Engineer: Which surface of this bacterial cyclic nucleotide-binding domain-containing protein does the antibody Fv cover?

Target: MLANHDTDLASRLRDIGLFGGLPDEVLRMLAGSLEVQDLEPGHVIFREGESGRDMFVLLDGEIEVLKRSKRNLEARVAVLGPNDWFGEMSILDVMPRSATVQAISPSRVLRISAHDLDTLYRRDLKAYSLLVLNIAREMSRRLRVADGLLADFVANMLDEYMRPRMPPRRA

Starting Fv: VH: EVQLVESGGGLVQPGGSLRLSCAASGFTVSHYIMNWVRQAPGKGLEWVSWIISSLGSTYYADSVKGRFTISRDNAKNSLSLQMNSLRDEDTAVYYCARLLVSAFGRSLDVWGQGTTVTVSS VL: DIQMTQSPSSVSASVGDRVTITCRASQGIIHYLAWYQQKPGKAPKFLIYAASTLQSGVPSRFSGSGSGTDFTLTISSLQPEDFATYYCLQGWRTPFTFGGGTKVEIK

Folding the sequences together gives this model.
């Protein structure tokens, strides 16, 4: 009865873009070695400013990303769902956590430590390289979206100032 | 190759019950947040319910809360909507849909063709 | 709940026209907005997510813009297959809510 559920995780990983292109043998190894955590709503996975050398994959649930402004107001800046991953920046750039990440629904996460990544590197360099490439592709896509939003924001500000009132004058 | 197919629609009297099904192929429903969306004749789209895949957490629009129950059957790779205490305003085409989560958005990327529910005396 | 106000409710246009559809959220949703096209008797077709990102296979004449509360779908040169009803969807907070729709009709 329960044996069928033990193979579900490897199949589950196949749907996750982070693991795109990885062979089934690698997925089975990761499913057998990586830690799965079940989280209650309100559970804080990590806080802005903390040290940490692990990343997480959201297998199920709903996670919010919170960031504190200079005025010390905390605001939601993103919502994550199944198949998203987070926390990778602290592994990549060795900086404190850039945001607070908190479950808002019952959630299940897969934890990948820096040590787990080093183990993958030593065991299967090709698989490690594909995983890093998948992270890089997602970061590239996020940067392009962010650049586009900034351009739209600037254009909207100029349109507002040009149409409804005189443009600001410097000196 | 990713596909959703609804079934179980039909004619039902006010106060009656009906169970809709949604069969998925090309992906595993328990790995995604799955949704029901409806559209009354000549009207716009209304989100009805979702289920978070492995943990079974559910959310409902106020218009159906307490009357509708979303569930899934992992063995059949299917989604269900149990509709009780049906009312005239529940008359609609019912779609199942898969949630796409991206870095900057949540949206319904895969839709079924819909199944029609008619509630009339 | 976040209300989505879509305008206009309908527009008559000719092939080749530039068509602009707007969607306003009752509160800020950053860029958690999607656009859909629906033809009579068919399921909605996914066009745009994250306010401005085109879904694979969507023609480049479609574009989306906006952030916060005000969003726009633009069809730069209307084609015969573009006559349909268009909906926005906010995915920021449950319950997810659609705009009321904009029917694009041939003039």
């Amino acid at each position: 009865m329960l044996a069928n559920h033990d193979t579900d995780l490897a199949s589950r990983l196949r749907d996750i873009g982070l693991f795109g292109g990885l062979p089934d043998e690698v997925l089975r190894m990761l499913a057998g070695s990586l830690e799965v955590q079940d989280l209650e709503p309100g559970h804080v996975i990590f806080r802005e400013g903390e040290s940490g050398r692990d990343m997480f994959v959201l297998l199920d649930g709903e996670i919010e990303v919170l960031k504190r402004s200079k005025r010390n107001l905390e605001a939601r800046v993103a919502v994550l769902g199944p198949n998203d991953w987070f926390g990778e920046m602290s592994i990549l750039d060795v900086m404190p956590r850039s945001a607070t990440v908190q479950a808002i629904s019952p959630s299940r996460v897969l934890r990948i430590s820096a040590h787990d990544l080093d183990t993958l590197y030593r065991r299967d360099l090709k698989a490690y390289s594909l995983l890093v490439l998948n992270i890089a592709r997602e970061m590239s896509r996020r940067l392009r979206v962010a650049d586009g939003l900034l351009a739209d924001f600037v254009a909207n500000m100029l349109d507002e100032y040009m149409r409804p009132r005189m443009p600001p004058r410097r000196a | 190759e990713v596909q959703l197919v609804e079934s179980g629609g039909g004619l039902v009297q006010p106060g009656g019950s009906l169970r809709l099904s949604c069969a998925a192929s090309g992906f595993t429903v328990s790995h995604y947040i799955m949704n029901w969306v409806r559209q009354a004749p000549g009207k716009g789209l209304e989100w009805v319910s979702w289920i978070i895949s492995s943990l079974g957490s559910t959310y409902y629009a106020d218009s159906v809360k307490g009357r509708f129950t979303i569930s899934r059957d992992n063995a059949k790779n299917s989604l269900s909507l149990q509709m009780n205490s049906l009312r005239d305003e529940d008359t609609a085409v019912y779609y199942c849909a898969r949630l796409l989560v991206s870095a900057f958005g949540r949206s319904l990327d895969v839709w079924g063709q819909g199944t029609t529910v008619t509630v009339s005396s | 709940d976040i209300q989505m106000t879509q305008s206009p409710s309908s527009v008559s246009a000719s092939v080749g026209d530039r068509v602009t559809i707007t969607c306003r959220a009752s509160q800020g949703i950053i860029h958690y907005l999607a656009w859909y096209q629906q033809k009579p008797g068919k399921a909605p077709k996914f066009l745009i997510y994250a306010a401005s990102t085109l879904q694979s296979g969507v023609p480049s004449r479609f574009s989306g813009s906006g952030s916060g509360t005000d969003f726009t779908l633009t069809i730069s040169s209307l084609q015969p297959e573009d006559f349909a009803t268009y909906y926005c969807l906010q995915g920021w907070r449950t319950p997810f809510t659609f705009g009321g729709g904009t029917k694009v009709e041939i003039k």

Analyst: It covers strands and loops around D60 to E62, R76 to D84 and P106, plus helices bearing R12, D15, R142 and V145. Binder residues are marked HC (heavy chain) or LC (light chain) and numbered sequentially along each; unmarked residues are the target's. All structures and binding outcomes here are computed predictions, not measurements.

Engineer: The first step is HC F104→W + LC Y32→F. What happens?

Analyst: HC F104 rests against R142 and V145, and LC Y32 hydrogen-bonds to the V79 backbone. Predicted affinity is far lower than for the start, with no reliable placement of the Fv. The lost hydroxyl or the bulkier tryptophan could be responsible.

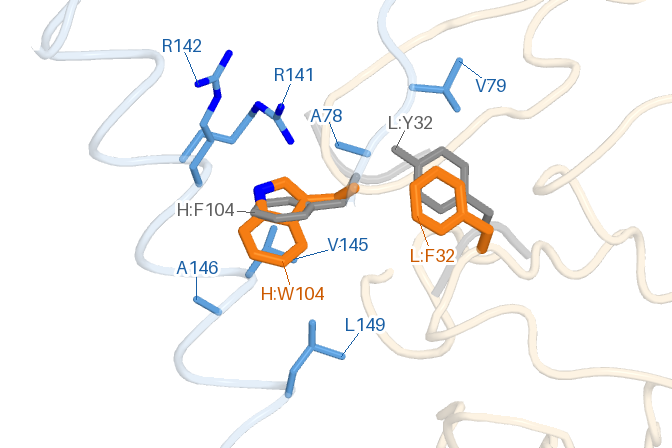
HC F104→W + LC Y32→F near V79, R142 and V145, with old side chains gray, new ones orange and target residues blue. Here and below, any dashes link polar atoms that lie close in one sampled model; the text follows the consensus of the predictions, so the two can differ.

Engineer: And HC Y32→D + LC Y32→I?

Analyst: HC Y32 only grazes D15 and N83, while LC Y32 bonds to V79. The pair comes out far behind in the prediction, its position uncertain. Isoleucine cannot make that side-chain bond, and aspartate may repel D15.

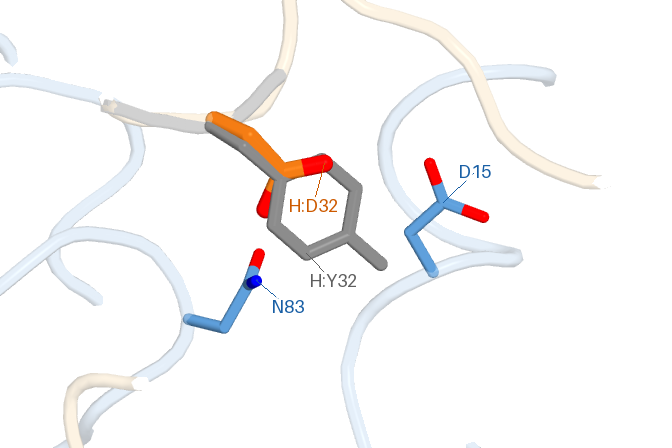
HC Y32→D, overlaid on the earlier pose, near D15 and N83.

Engineer: What about HC S53→T + HC L55→Q?

Analyst: Both original residues hydrogen-bond to D60, and the leucine lies against P106 and S107. Predicted affinity is much lower, and no dependable structure emerges. Threonine's extra methyl may crowd the loop, or polar glutamine may suit the proline poorly.

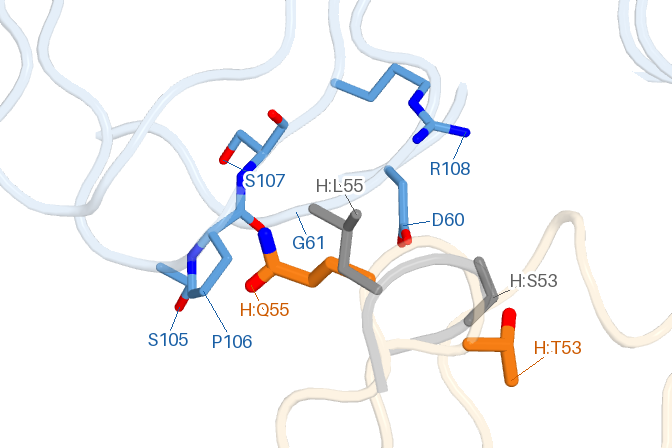
HC S53→T + HC L55→Q, overlaid on the earlier pose, near D60, P106 and S107.

Engineer: How does HC W50→H + HC S57→M fare?

Analyst: HC W50 touches E62, and HC S57 touches P106. This falls far behind in the prediction. With no trustworthy pose, losing the broad tryptophan ring is only a possible cause.

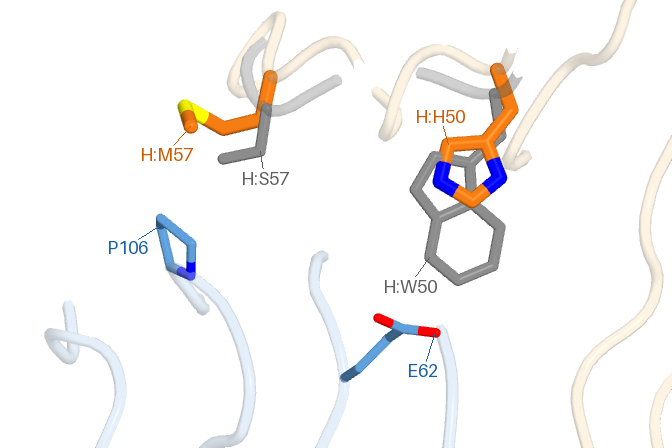
HC W50→H + HC S57→M beside E62 and P106.

Engineer: Next is HC S54→R + HC S57→R + HC A103→K.

Analyst: HC S54 hydrogen-bonds to D60, HC S57 meets P106, and HC A103 meets R142. Predicted affinity is far lower, and the Fv has no clear placement. Long, positive side chains may be hard to fit where small ones sit.

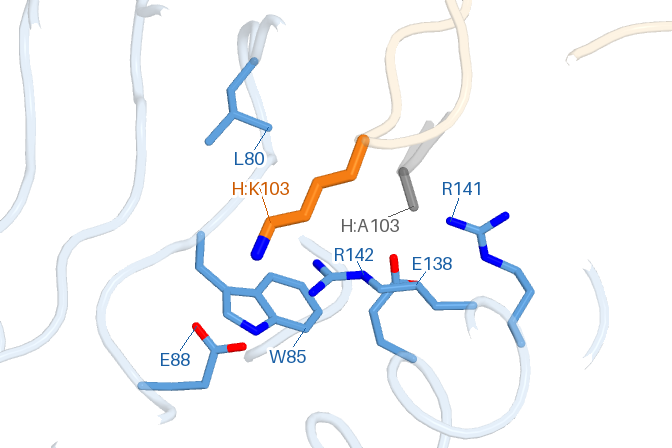
HC A103→K near L80, E88 and R142.

Engineer: And HC R106→F + LC Y32→I?

Analyst: HC R106 forms a salt bridge with E62 and touches V79, though it lies near positive R76. LC Y32 bonds to V79. The variant comes out far behind in the prediction, its contacts unresolved. Losing the bridge and the bond probably outweighs any relief from repulsion.

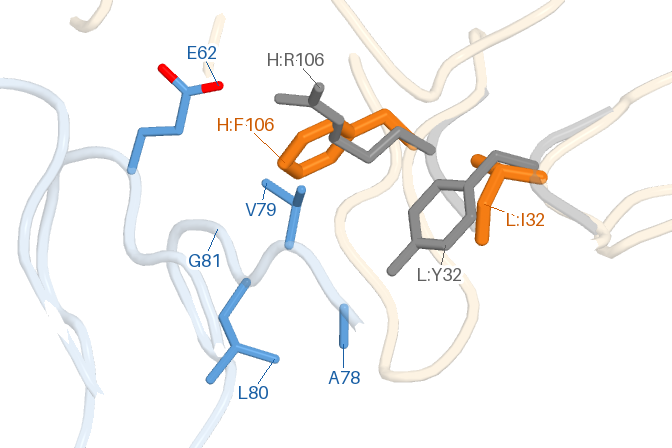
HC R106→F + LC Y32→I, overlaid on the earlier pose, near E62 and V79.

Engineer: What does LC T53→L + LC W92→F do?

Analyst: LC T53 brushes V145. LC W92 covers R76, V77 and V79, and its backbone bonds to R76. Predicted affinity is much lower, with no credible pose. A smaller ring may cover that strand less well, though neither substitution is tested alone.

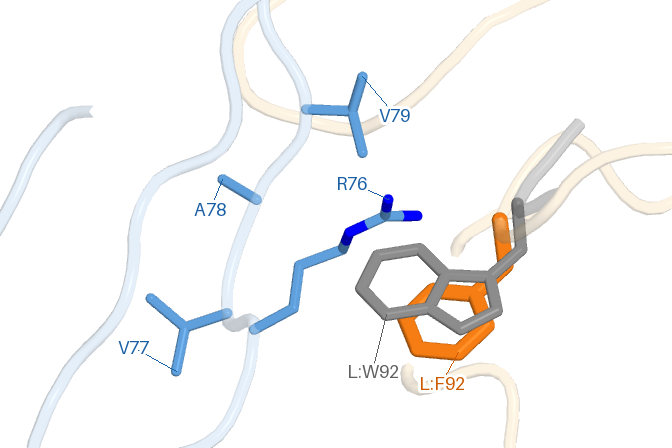
LC W92→F, overlaid on the earlier pose, beside R76, V77 and V79.

Engineer: What about HC A103→Y?

Analyst: The alanine touches R142. Predicted affinity is higher, so this replaces the start as the running best. Tyrosine also touches R142, while HC S57 loses contact with P106. The ring plausibly offers arginine a broader surface than a methyl group does.

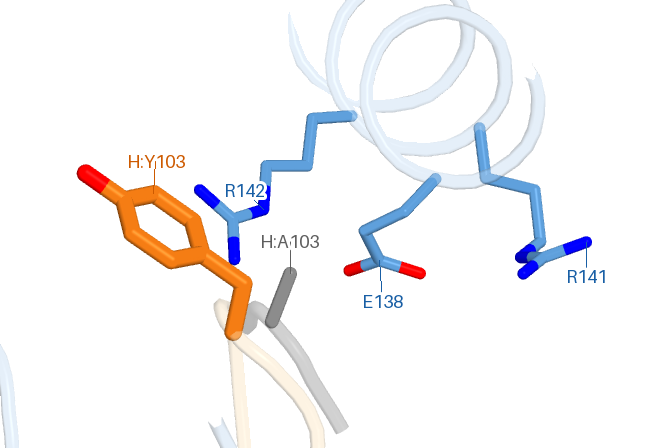
HC A103→Y near E138, R141 and R142.

Engineer: From there, HC H31→F + HC Y103→A?

Analyst: HC H31 sits against R12 and D15, hydrogen-bonding to the latter, and HC Y103 meets R142. This lands far behind in the prediction, without a reliable structure. It undoes the preceding gain, and phenylalanine's inability to bond to D15 may add to the cost.

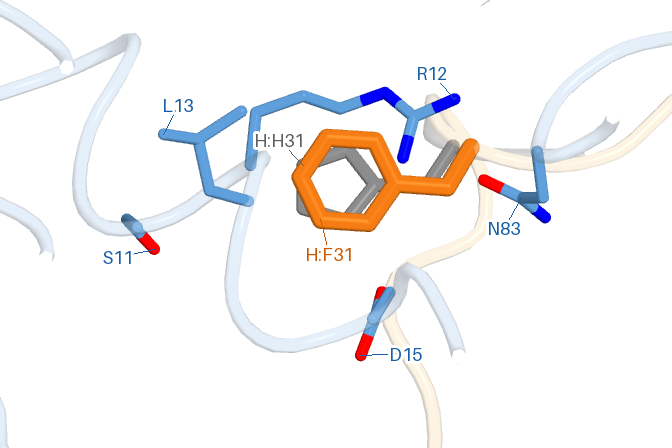
HC H31→F, overlaid on the earlier pose, near R12, D15 and N83.

Engineer: And HC H31→I + HC I33→K + LC Y32→G?

Analyst: HC H31 bonds to D15, HC I33 touches P82, and LC Y32 contacts A78 and bonds to V79. Predicted affinity is far lower, and the binding geometry is uncertain. Removing those hydrogen-bonding side chains while putting a charge beside proline probably costs too much.

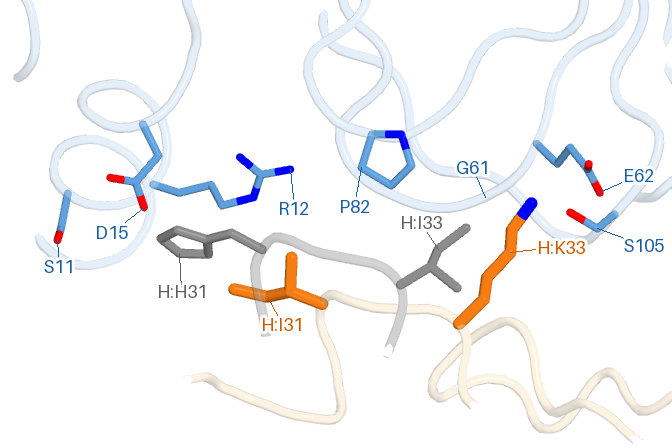
HC H31→I + HC I33→K near R12, D15, E62 and P82.

Engineer: How about HC S54→G + HC L55→G + HC V101→T?

Analyst: HC S54 bonds to D60, HC L55 lies against D60, P106 and S107, and HC V101 touches L80 and G81. The variant comes out ahead in the prediction and becomes the running best.

HC T101 keeps the G81 contact and hydrogen-bonds to D84 and the P82 backbone. HC G54 retains a backbone bond to D60, HC S53 gains one, and HC S57 regains P106, but HC G55 makes no lasting contact. Threonine offers a hydroxyl in a valine-like shape, which may drive the gain, although this step cannot separate the substitutions.

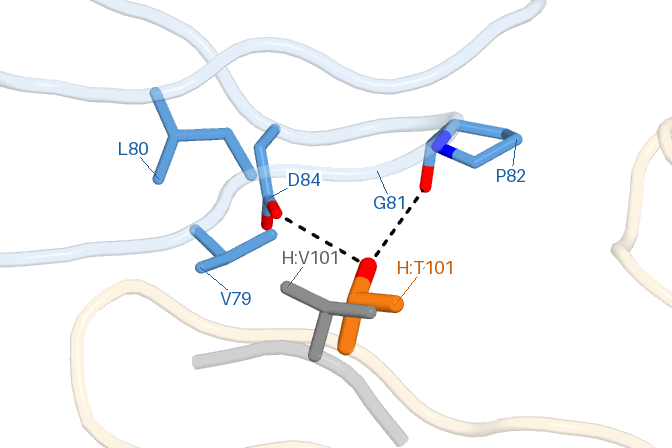
HC V101→T beside G81, P82 and D84.

Engineer: Next is HC I33→S + HC I52→Y + HC Y103→W.

Analyst: HC I33 touches P82, HC I52 meets D60 and G61, and HC Y103 now spans A78, L80 and R142. Predicted affinity is lower. HC S33 loses hold of the target, HC Y52 lies against E62 and S105, and HC W103 against R142 and V145. HC S53 trades its D60 bonds for one to the G61 backbone. The losses apparently outweigh the gains, which include a bond from HC T101 to E62.

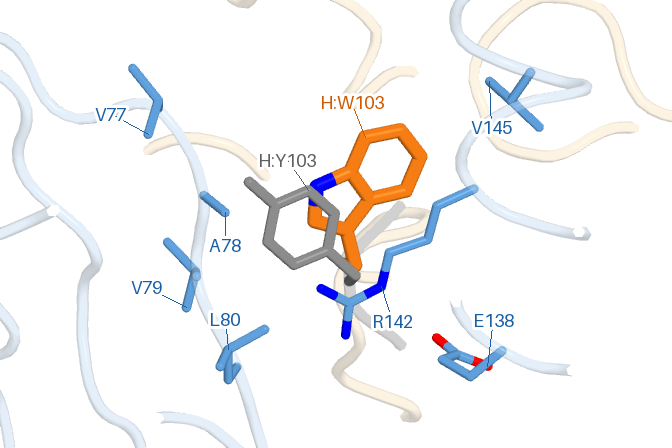
HC Y103→W near A78, L80, R142 and V145.

Engineer: And HC G55→L + HC S102→G?

Analyst: HC G55 has no stable partner, and HC S102 only skims V79, L80 and D84. Predicted affinity is higher, making this the running best. The restored leucine covers D60, P106 and S107 and bonds to D60 through its backbone, while the HC G102 backbone bonds to D84.

Elsewhere, HC F104 reaches E138 and framework residue LC S65 reaches D152, though HC S57 leaves P106, LC I30 leaves V77 and LC W92 leaves V79. Leucine's packing and glycine's backbone freedom may both help.

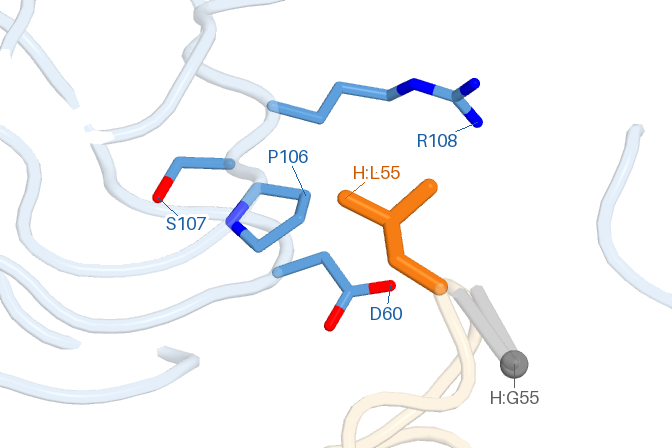
HC G55→L beside D60, P106 and S107.

Engineer: What does HC T101→V do?

Analyst: The threonine touches G81 and bonds to D84. The variant comes out far behind in the prediction. Valine contacts L80 and G81 without that bond, and HC Y103 loses A78. Because only a hydroxyl becomes a methyl, the D84 bond probably matters greatly.

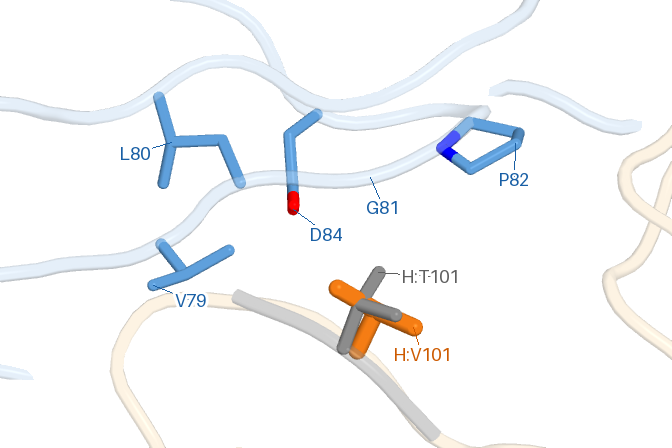
HC T101→V beside L80, G81 and D84.

Engineer: And HC T101→H + LC W92→Y?

Analyst: HC T101 bonds to D84, while LC W92 covers R76 and V77. Here predicted affinity is lower. Histidine bonds to D84 and the P82 backbone. Tyrosine adds a bond to the R76 backbone but loses V77, which LC I30 picks up. These contacts do not clearly explain the decline.

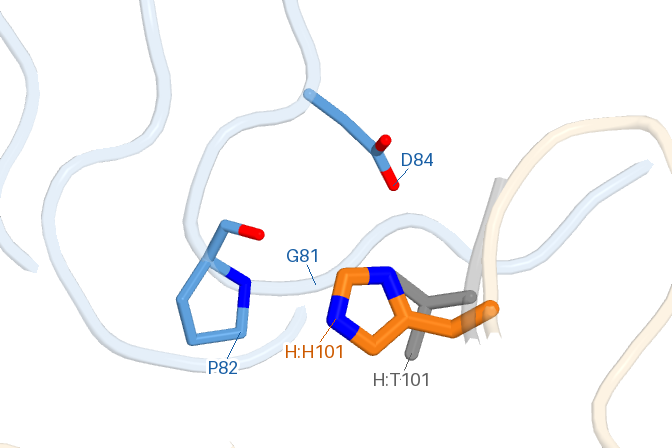
HC T101→H beside G81, P82 and D84.

Engineer: What about HC L55→F + HC Y103→K + HC R106→K?

Analyst: HC L55 covers D60, P106 and S107, HC Y103 spans A78, L80 and R142, and HC R106 pairs with E62. The prediction puts this far behind. HC F55 additionally reaches D38 and R108, and HC K106 keeps the salt bridge. HC K103 pairs with E88 and bonds to the W85 backbone, but sits near positive R142. That repulsion, or the lost backbone bond from LC W92 to R76, may outweigh the added contacts.

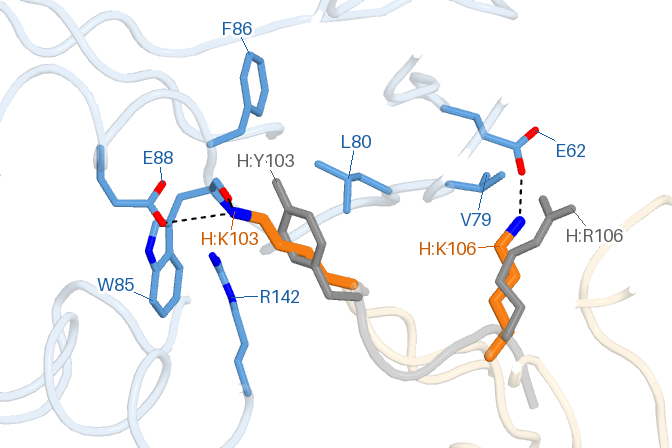
HC Y103→K + HC R106→K near E62, W85, E88 and R142.

Engineer: Which design is best overall?

Analyst: The one carrying HC S54→G + HC V101→T + HC S102→G + HC A103→Y, whose predicted affinity is far higher than the start's.

Its sequence: VH: EVQLVESGGGLVQPGGSLRLSCAASGFTVSHYIMNWVRQAPGKGLEWVSWIISGLGSTYYADSVKGRFTISRDNAKNSLSLQMNSLRDEDTAVYYCARLLTGYFGRSLDVWGQGTTVTVSS VL: DIQMTQSPSSVSASVGDRVTITCRASQGIIHYLAWYQQKPGKAPKFLIYAASTLQSGVPSRFSGSGSGTDFTLTISSLQPEDFATYYCLQGWRTPFTFGGGTKVEIK

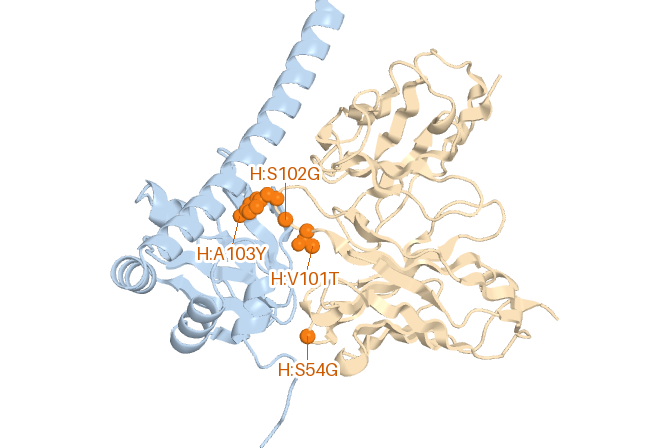
The whole final complex, with the target pale blue, the binder pale orange and side chains that differ from the start as orange spheres.

Engineer: So what does this target want from a binder?

Analyst: The predictions most clearly favor a small hydrogen-bonding threonine at HC 101, facing D84, and tyrosine over alanine at HC 103, against R142. Single substitutions support both. Combined steps favor glycines at HC 54 and HC 102, whose backbones bond to D60 and D84, with leucine at HC 55 over P106.

The favored design also keeps hydrogen-bonding side chains at HC H31, HC S53 and LC Y32, a positive HC R106 facing E62, and nonpolar or aromatic packing from HC I33, HC W50, HC I52, HC F104 and LC W92. Their individual importance is less certain, since they change only in combinations. The predictions argue against valine at HC 101 and, more tentatively, against positive charge beside R142 or giving up the bonds to D15, D60 and the V79 backbone.